Biochemist: A phenylalanine flanked by two prolines stands out in a loop of our target, a diguanylate cyclase/phosphodiesterase from Acidithiobacillus, possibly just one domain of it.

The target sequence is: MIVIHNQRVKSFIGALHSSAPFPALVTEPDAENSCHLGLWLLGEGKLQYGGNAALYRQLQERHARLHALAREAKALYDAGDKKGALQKGMDLERENEKLMALLKQ

The starting minibinder, 85 residues long, is: SKLRRVEKRKNQIVDYARREGGKNPIQVMYGAIDLLYFAMEIVPEAARELTRRLEPRLDTLDYSDPDAVEAFLNAIVEIVERKLN

Backbone model:
Amino acid sequence: MIVIHNQRVKSFIGALHSSAPFPALVTEPDAENSCHLGLWLLGEGKLQYGGNAALYRQLQERHARLHALAREAKALYDAGDKKGALQKGMDLERENEKLMALLKQ
Amino acid sequence: SKLRRVEKRKNQIVDYARREGGKNPIQVMYGAIDLLYFAMEIVPEAARELTRRLEPRLDTLDYSDPDAVEAFLNAIVEIVERKLN
């Protein structure tokens, strides 16, 4: 799960830099509930972390914020604001680092 | 439809691989991995066969060869189509 999630983050950042296709289930409406990490959080991740309500809530919130940042970056990219899109890409990478740190707890 | 979504994304990745694959095989690799897992996520009934038959080939695929990439990605679409019918 974590390897695939991180590869999709890298693919997204690469698309902002290089016109590569954007990865699936990142910017679509409701992507948080259908992406690989989202499905895991609703299944096995809930079993693993659901007994710690504060941590589980933080995981859900950071994951949702990750997708929100991706949507903002994509919107800036589509509007031709590549500098703004790349800055949001940096914010996305920082948010992903925080999410990964929580998952390692 | 689910099949149309997988086909559309396959075509986007193939188009990229033919334009840029010689210069940027790593981004082609990310695209191939993305399509494989996207197919598993939206068509769970295909996931076992995609994992068994295609996931191992990710390590040996020549991402700078657009014909090889297209054949691999078409194999994803073919498995998905068969599981949806």

Structural biologist: Every structure and binding effect here is a computational prediction, with no experimental measurement behind it. The start, our first working design, has no reliable placement on the target, so its contacts are unknown.

Biochemist: Is Q12->Y/Q27->L/I33->T/D34->K, across the binder's first two helices, likely to strengthen binding?

Structural biologist: No, it probably weakens it. The mutant also lacks a reliable placement, and the charge reversal at 34 cannot be separated from the other substitutions.

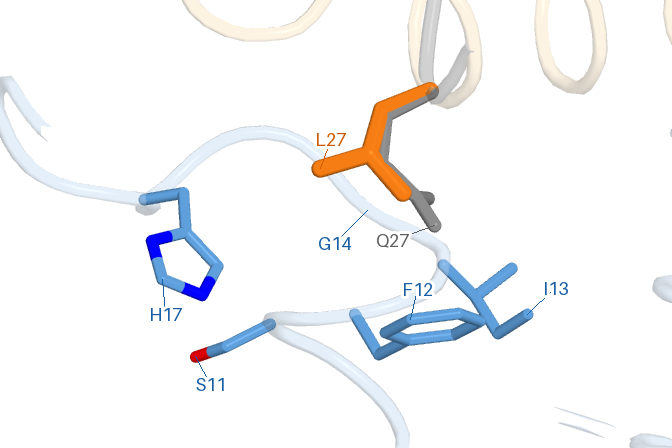
Q27->L near target S11, F12 and G14, with the old binder laid onto the new pose; in close-ups the old side chain is gray, the new one orange and target residues blue. The close-ups each come from a single predicted structure, whose polar contacts are dashed; the text goes by what most predictions agree on, which may be fewer bonds.

Biochemist: Is binding worse or better with Q12->N/I33->V/Y37->Q/E41->Q, in the same helices?

Structural biologist: Worse, by prediction. Three side chains shrink and an acid loses its charge, but no trustworthy pose shows which matters.

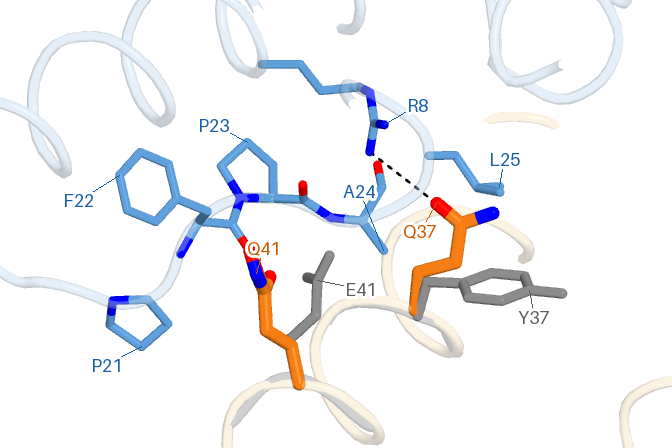
E41->Q and Y37->Q near target R8, P23 and L25, with the old binder laid onto the new pose.

Biochemist: How does R19->K, in the first helix, alter the interaction?

Structural biologist: It leaves the predicted interaction about the same. Lysine keeps the positive charge and makes no lasting contact with the target.

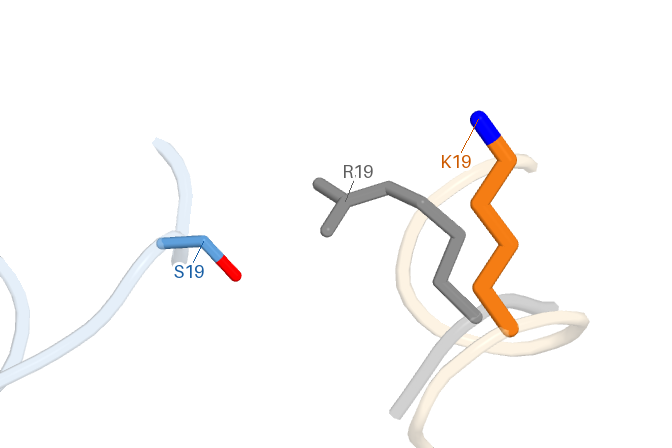
R19->K beside target S19.

Biochemist: Is V43->F, in a binder loop, likely to strengthen binding?

Structural biologist: No, it is probably neutral. The binder's position stays uncertain, with no identifiable partner for the ring.

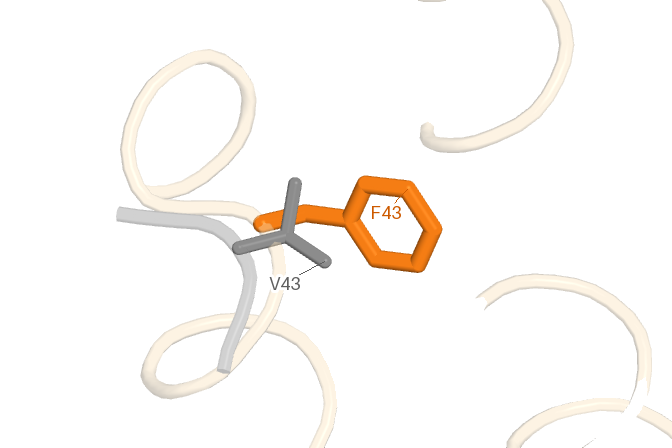
V43->F, with no target residue close enough to draw.

Biochemist: Y16->F/E41->D removes a hydroxyl in the first helix and shortens an acid in the second. Worse or better?

Structural biologist: Predicted binding is worse. Both are conservative substitutions, and there are no dependable contacts to explain the loss.

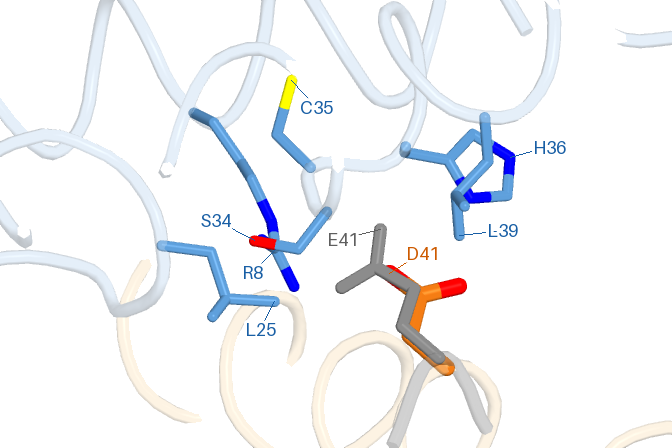
E41->D near target R8, L25 and H36.

Biochemist: What does I13->L/Y16->I/Y30->F/Y37->L do to the interaction?

Structural biologist: The modelled interaction is diminished. Three tyrosines give way to purely hydrophobic residues, but the docking is too uncertain to assign a cause.

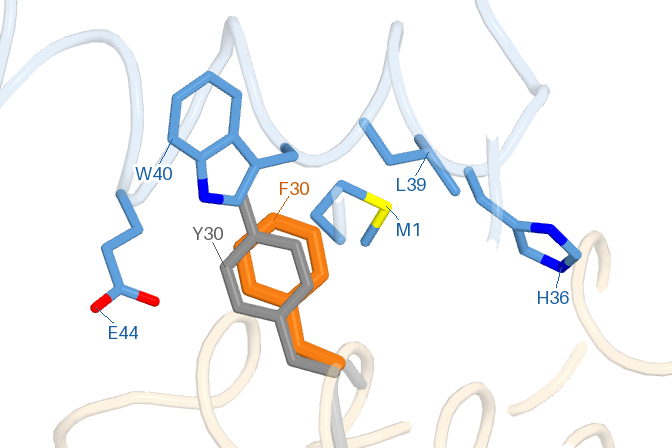
Y30->F near target H36, L39 and W40, with the old binder laid onto the new pose.

Biochemist: Is Y37->M alone likely to strengthen binding?

Structural biologist: No, probably neutral. A flexible side chain replaces the ring, and the pose remains unresolved.

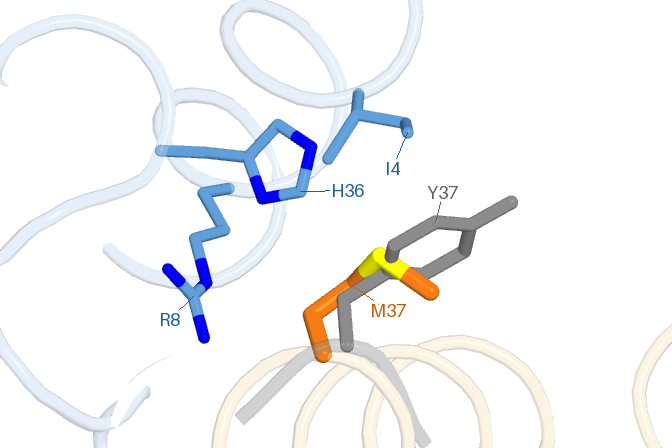
Y37->M near target I4, R8 and H36.

Biochemist: Is binding worse or better with R9->K/K10->Y/Y16->F/Y30->F?

Structural biologist: Neither; it is predicted to be about unchanged, again without a clear pose. Both phenylalanines also occur in weaker mutants, so neither can be judged apart from its companions.

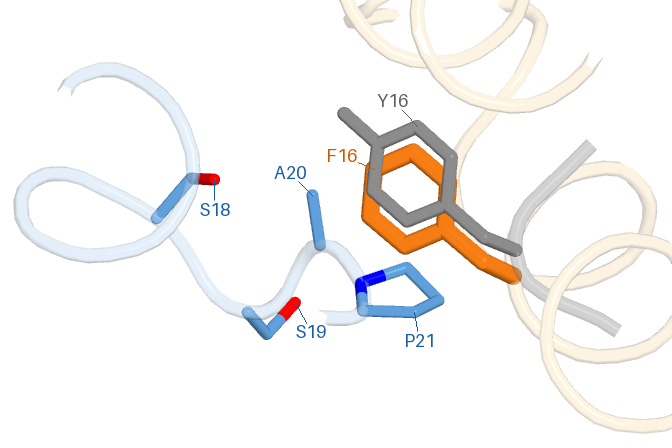
Y16->F near target S18, S19, A20 and P21.

Biochemist: How does Y30->E/F38->Q, exchanging two second-helix rings for polar groups, alter the interaction?

Structural biologist: The computed interaction is diminished. Losing nonpolar surface may be the cost, though no reliable contacts confirm that.

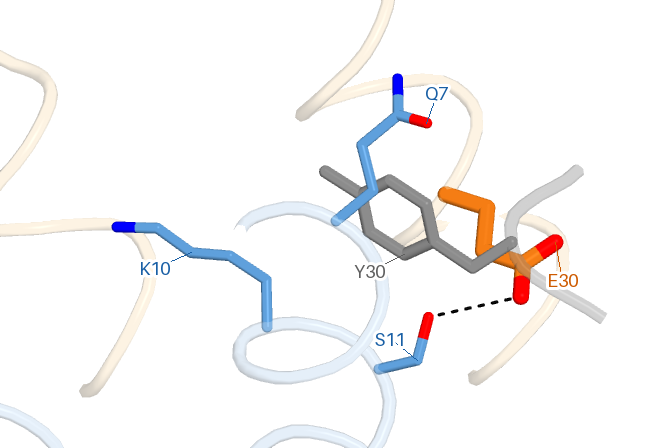
Y30->E near target Q7, K10 and S11.

Biochemist: Is R9->Y, in the first helix, likely to strengthen binding?

Structural biologist: Yes, likely, and this mutant becomes the working design. The binder now has a defined pose, with Y9 lying against target P23 and A24 and hydrogen bonding to the A24 backbone. Tyrosine plausibly suits this loop because its ring can cover small nonpolar residues while its hydroxyl can reach exposed backbone.

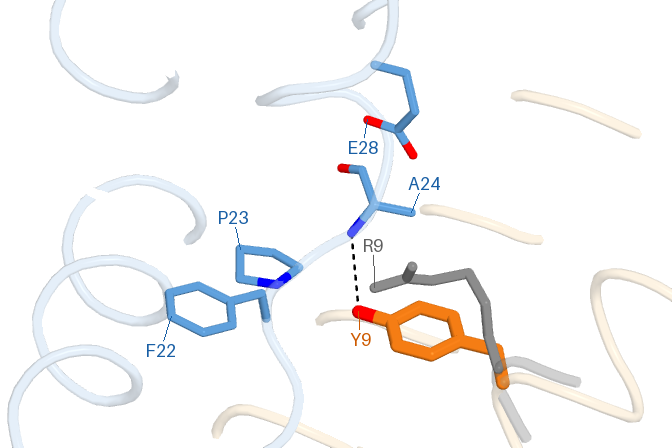
R9->Y near target F22, P23, A24 and E28.

Biochemist: In that design, binder Y30 rests on target Q7, K10 and S11. Binder E41 forms a salt bridge with target R8, touches L25 and H36, and hydrogen bonds to the H36 backbone. Is binding worse or better with Y30->H/E41->D?

Structural biologist: Worse in the prediction, and the pose becomes unreliable. Histidine offers a smaller ring and aspartate a shorter reach, so either could be responsible.

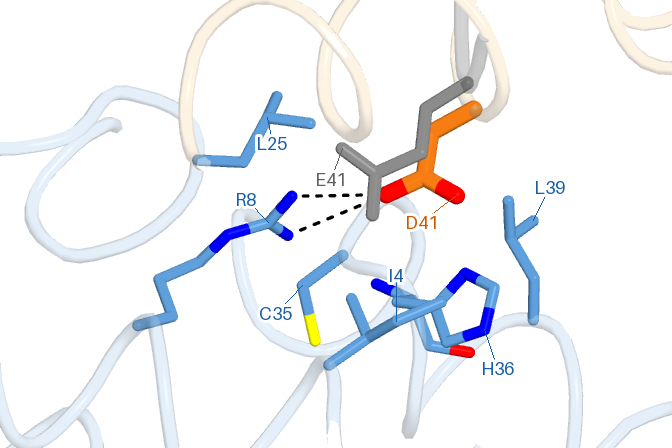
E41->D near target R8, L25 and H36.

Biochemist: Binder Q12 touches target P21, and binder I33 touches target Q7. How does Q12->E/I33->W alter the interaction?

Structural biologist: The predicted interaction is enhanced, and both substitutions enter the working design. E12 still meets P21, while W33 spreads over target V3, I4 and Q7. Binder Q27 also gains a hydrogen bond to the target's S11 backbone. The indole's wider coverage of a hydrophobic patch is a plausible reason, though the two substitutions arrive together.

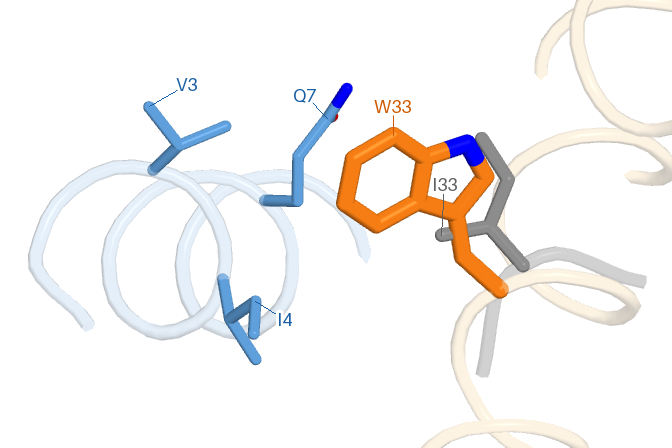
I33->W near target V3, I4 and Q7.

Biochemist: Binder D34 hydrogen bonds to target S11 and sits against P23. Is D34->E likely to strengthen binding?

Structural biologist: No, it probably weakens it greatly, and no convincing pose remains. The charge is the same, so I infer that the extra methylene spoils a close fit between the target's helix and loop.

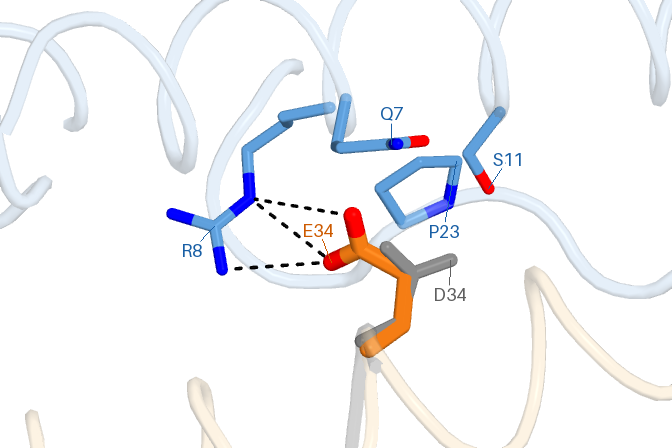
D34->E near target Q7, R8, S11 and P23.

Biochemist: Binder Y9 holds the loop at target P23 and A24, and W33 covers target V3, I4 and Q7. Worse or better with Y9->R/W33->I?

Structural biologist: Far worse, by prediction. R9 still touches A24 and hydrogen bonds to the target's F22 backbone, but I33 only grazes Q7. Binder D34 trades its S11 bond for a salt bridge with target R8 and a bond to the A24 backbone. These polar contacts apparently cannot replace the two rings, and E12, the only remaining difference from the start, does not make up for them.

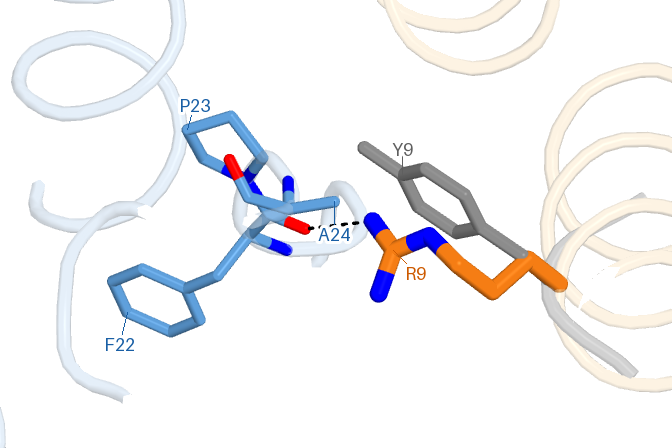
Y9->R near target F22, P23 and A24.

Biochemist: Back in the working design, binder D34 meets target S11 and P23, and binder F38 lies on A24 and L25. What does D34->A/F38->M do to the interaction?

Structural biologist: The modelled interaction is greatly diminished, and the placement turns uncertain. Alanine cannot make the side-chain hydrogen bond to S11, which may explain it, although methionine could contribute.

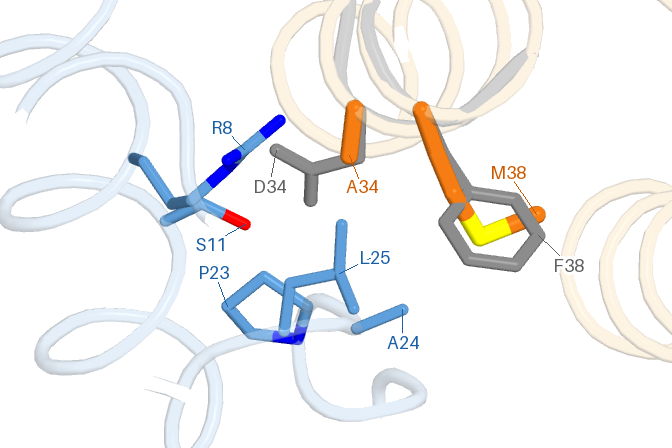
D34->A/F38->M near target S11, P23, A24 and L25, with the mutant laid onto the earlier design's pose.

Biochemist: Besides the Y9 and Y30 contacts already described, binder E20 brushes target S19, and binder Q27 bonds to the S11 backbone while touching G14 and A20. Is Y9->W/E20->H/Q27->R/Y30->Q likely to strengthen binding?

Structural biologist: No, it probably weakens it severely, leaving no dependable pose. Arginine may crowd the surface at G14, or glutamine may cover too little at position 30, but no single substitution can be blamed.

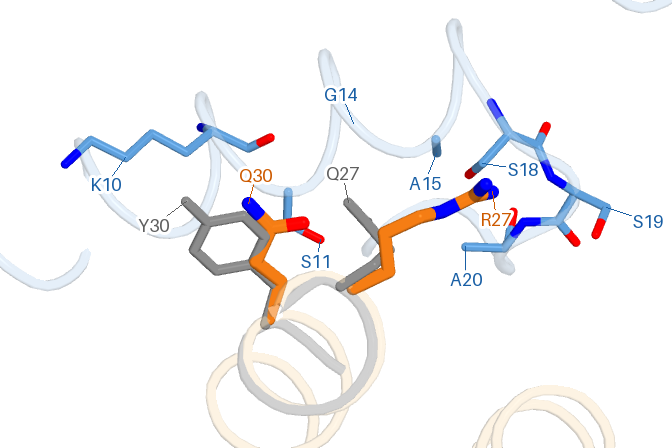
Y30->Q and Q27->R near target K10, S11, G14 and A20, with the mutant laid onto the earlier design's pose.

Biochemist: Binder Y16 lies along target S19, A20 and P21, and F38 on A24 and L25. Binder E41 pairs with target R8, touches L25 and hydrogen bonds to H36, while binder A75, in the fourth helix, has no steady contact. Worse or better with Y16->W/F38->L/E41->W/A75->E?

Structural biologist: Predicted binding is better, so this becomes the working design. W16 hydrogen bonds to the target's S18 backbone and covers A20 and P21. W41 rests on L25, giving up the salt bridge and the H36 bonds. L38 only skims A24, and E75 makes no lasting contact.

Elsewhere, binder R5 gains a salt bridge with target E28, binder Y9 shifts from A24 to the F22 backbone, and binder R19 loses a hydrogen bond to target S19. The indoles may suit these largely nonpolar surfaces, but the gain belongs to the set as a whole.

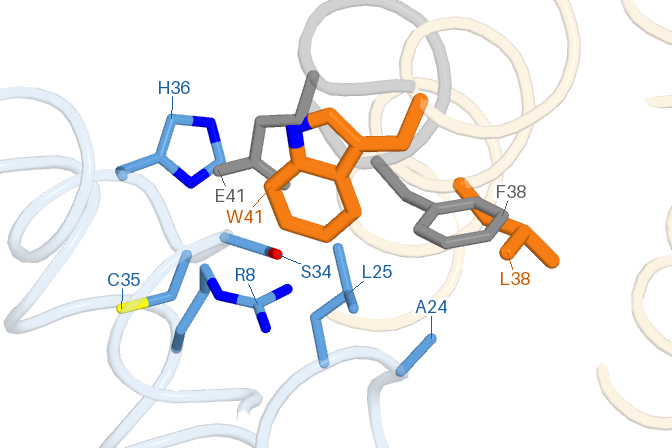
E41->W and F38->L near target R8, A24, L25 and H36.

Biochemist: Which design is best overall?

Structural biologist: That one, carrying R9->Y/Q12->E/Y16->W/I33->W/F38->L/E41->W/A75->E. It is predicted to bind far better than the start, with a confidently modelled interface.

Its sequence is: SKLRRVEKYKNEIVDWARREGGKNPIQVMYGAWDLLYLAMWIVPEAARELTRRLEPRLDTLDYSDPDAVEAFLNEIVEIVERKLN

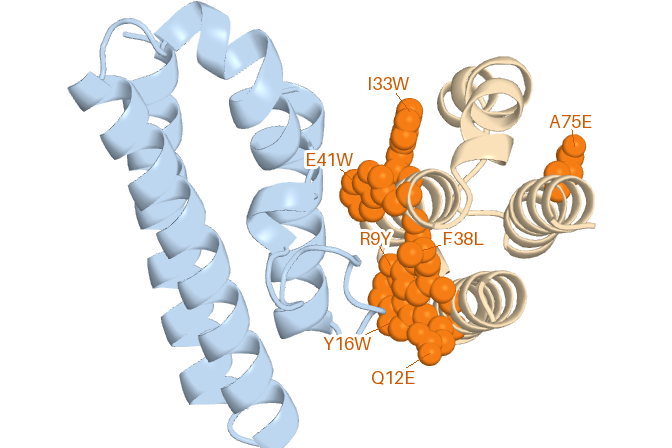
The whole final complex, with the target pale blue, the binder pale orange and side chains that differ from the start as orange spheres.

Biochemist: So what does this target want from a binder?

Structural biologist: The predictions favor aromatic side chains laid over its proline-rich loop and neighboring helix, held by a few well-placed polar bonds. On the binder's first helix, tyrosine at 9 has the clearest support, and finally both touches target F22 and bonds to its backbone. W16 and E12 meet target P21, and R5 pairs with E28.

On the second helix, they favor a short acid at 34 for target S11, with Q27 bonding to that residue's backbone. Rings complete the face: binder Y30 on target Q7, K10 and S11, W33 on Q7, Y37 on I4 and H36, and W41 on L25. Support for these comes from combined substitutions or modelled contacts, so it is less certain.

Above all, the predictions argue against lengthening D34 or giving up the rings at 9 and 33 together. Mutants with alanine at 34, a smaller polar residue at 30 or aspartate at 41 also fare worse, though always alongside other substitutions. The salt bridge to target R8 appears dispensable.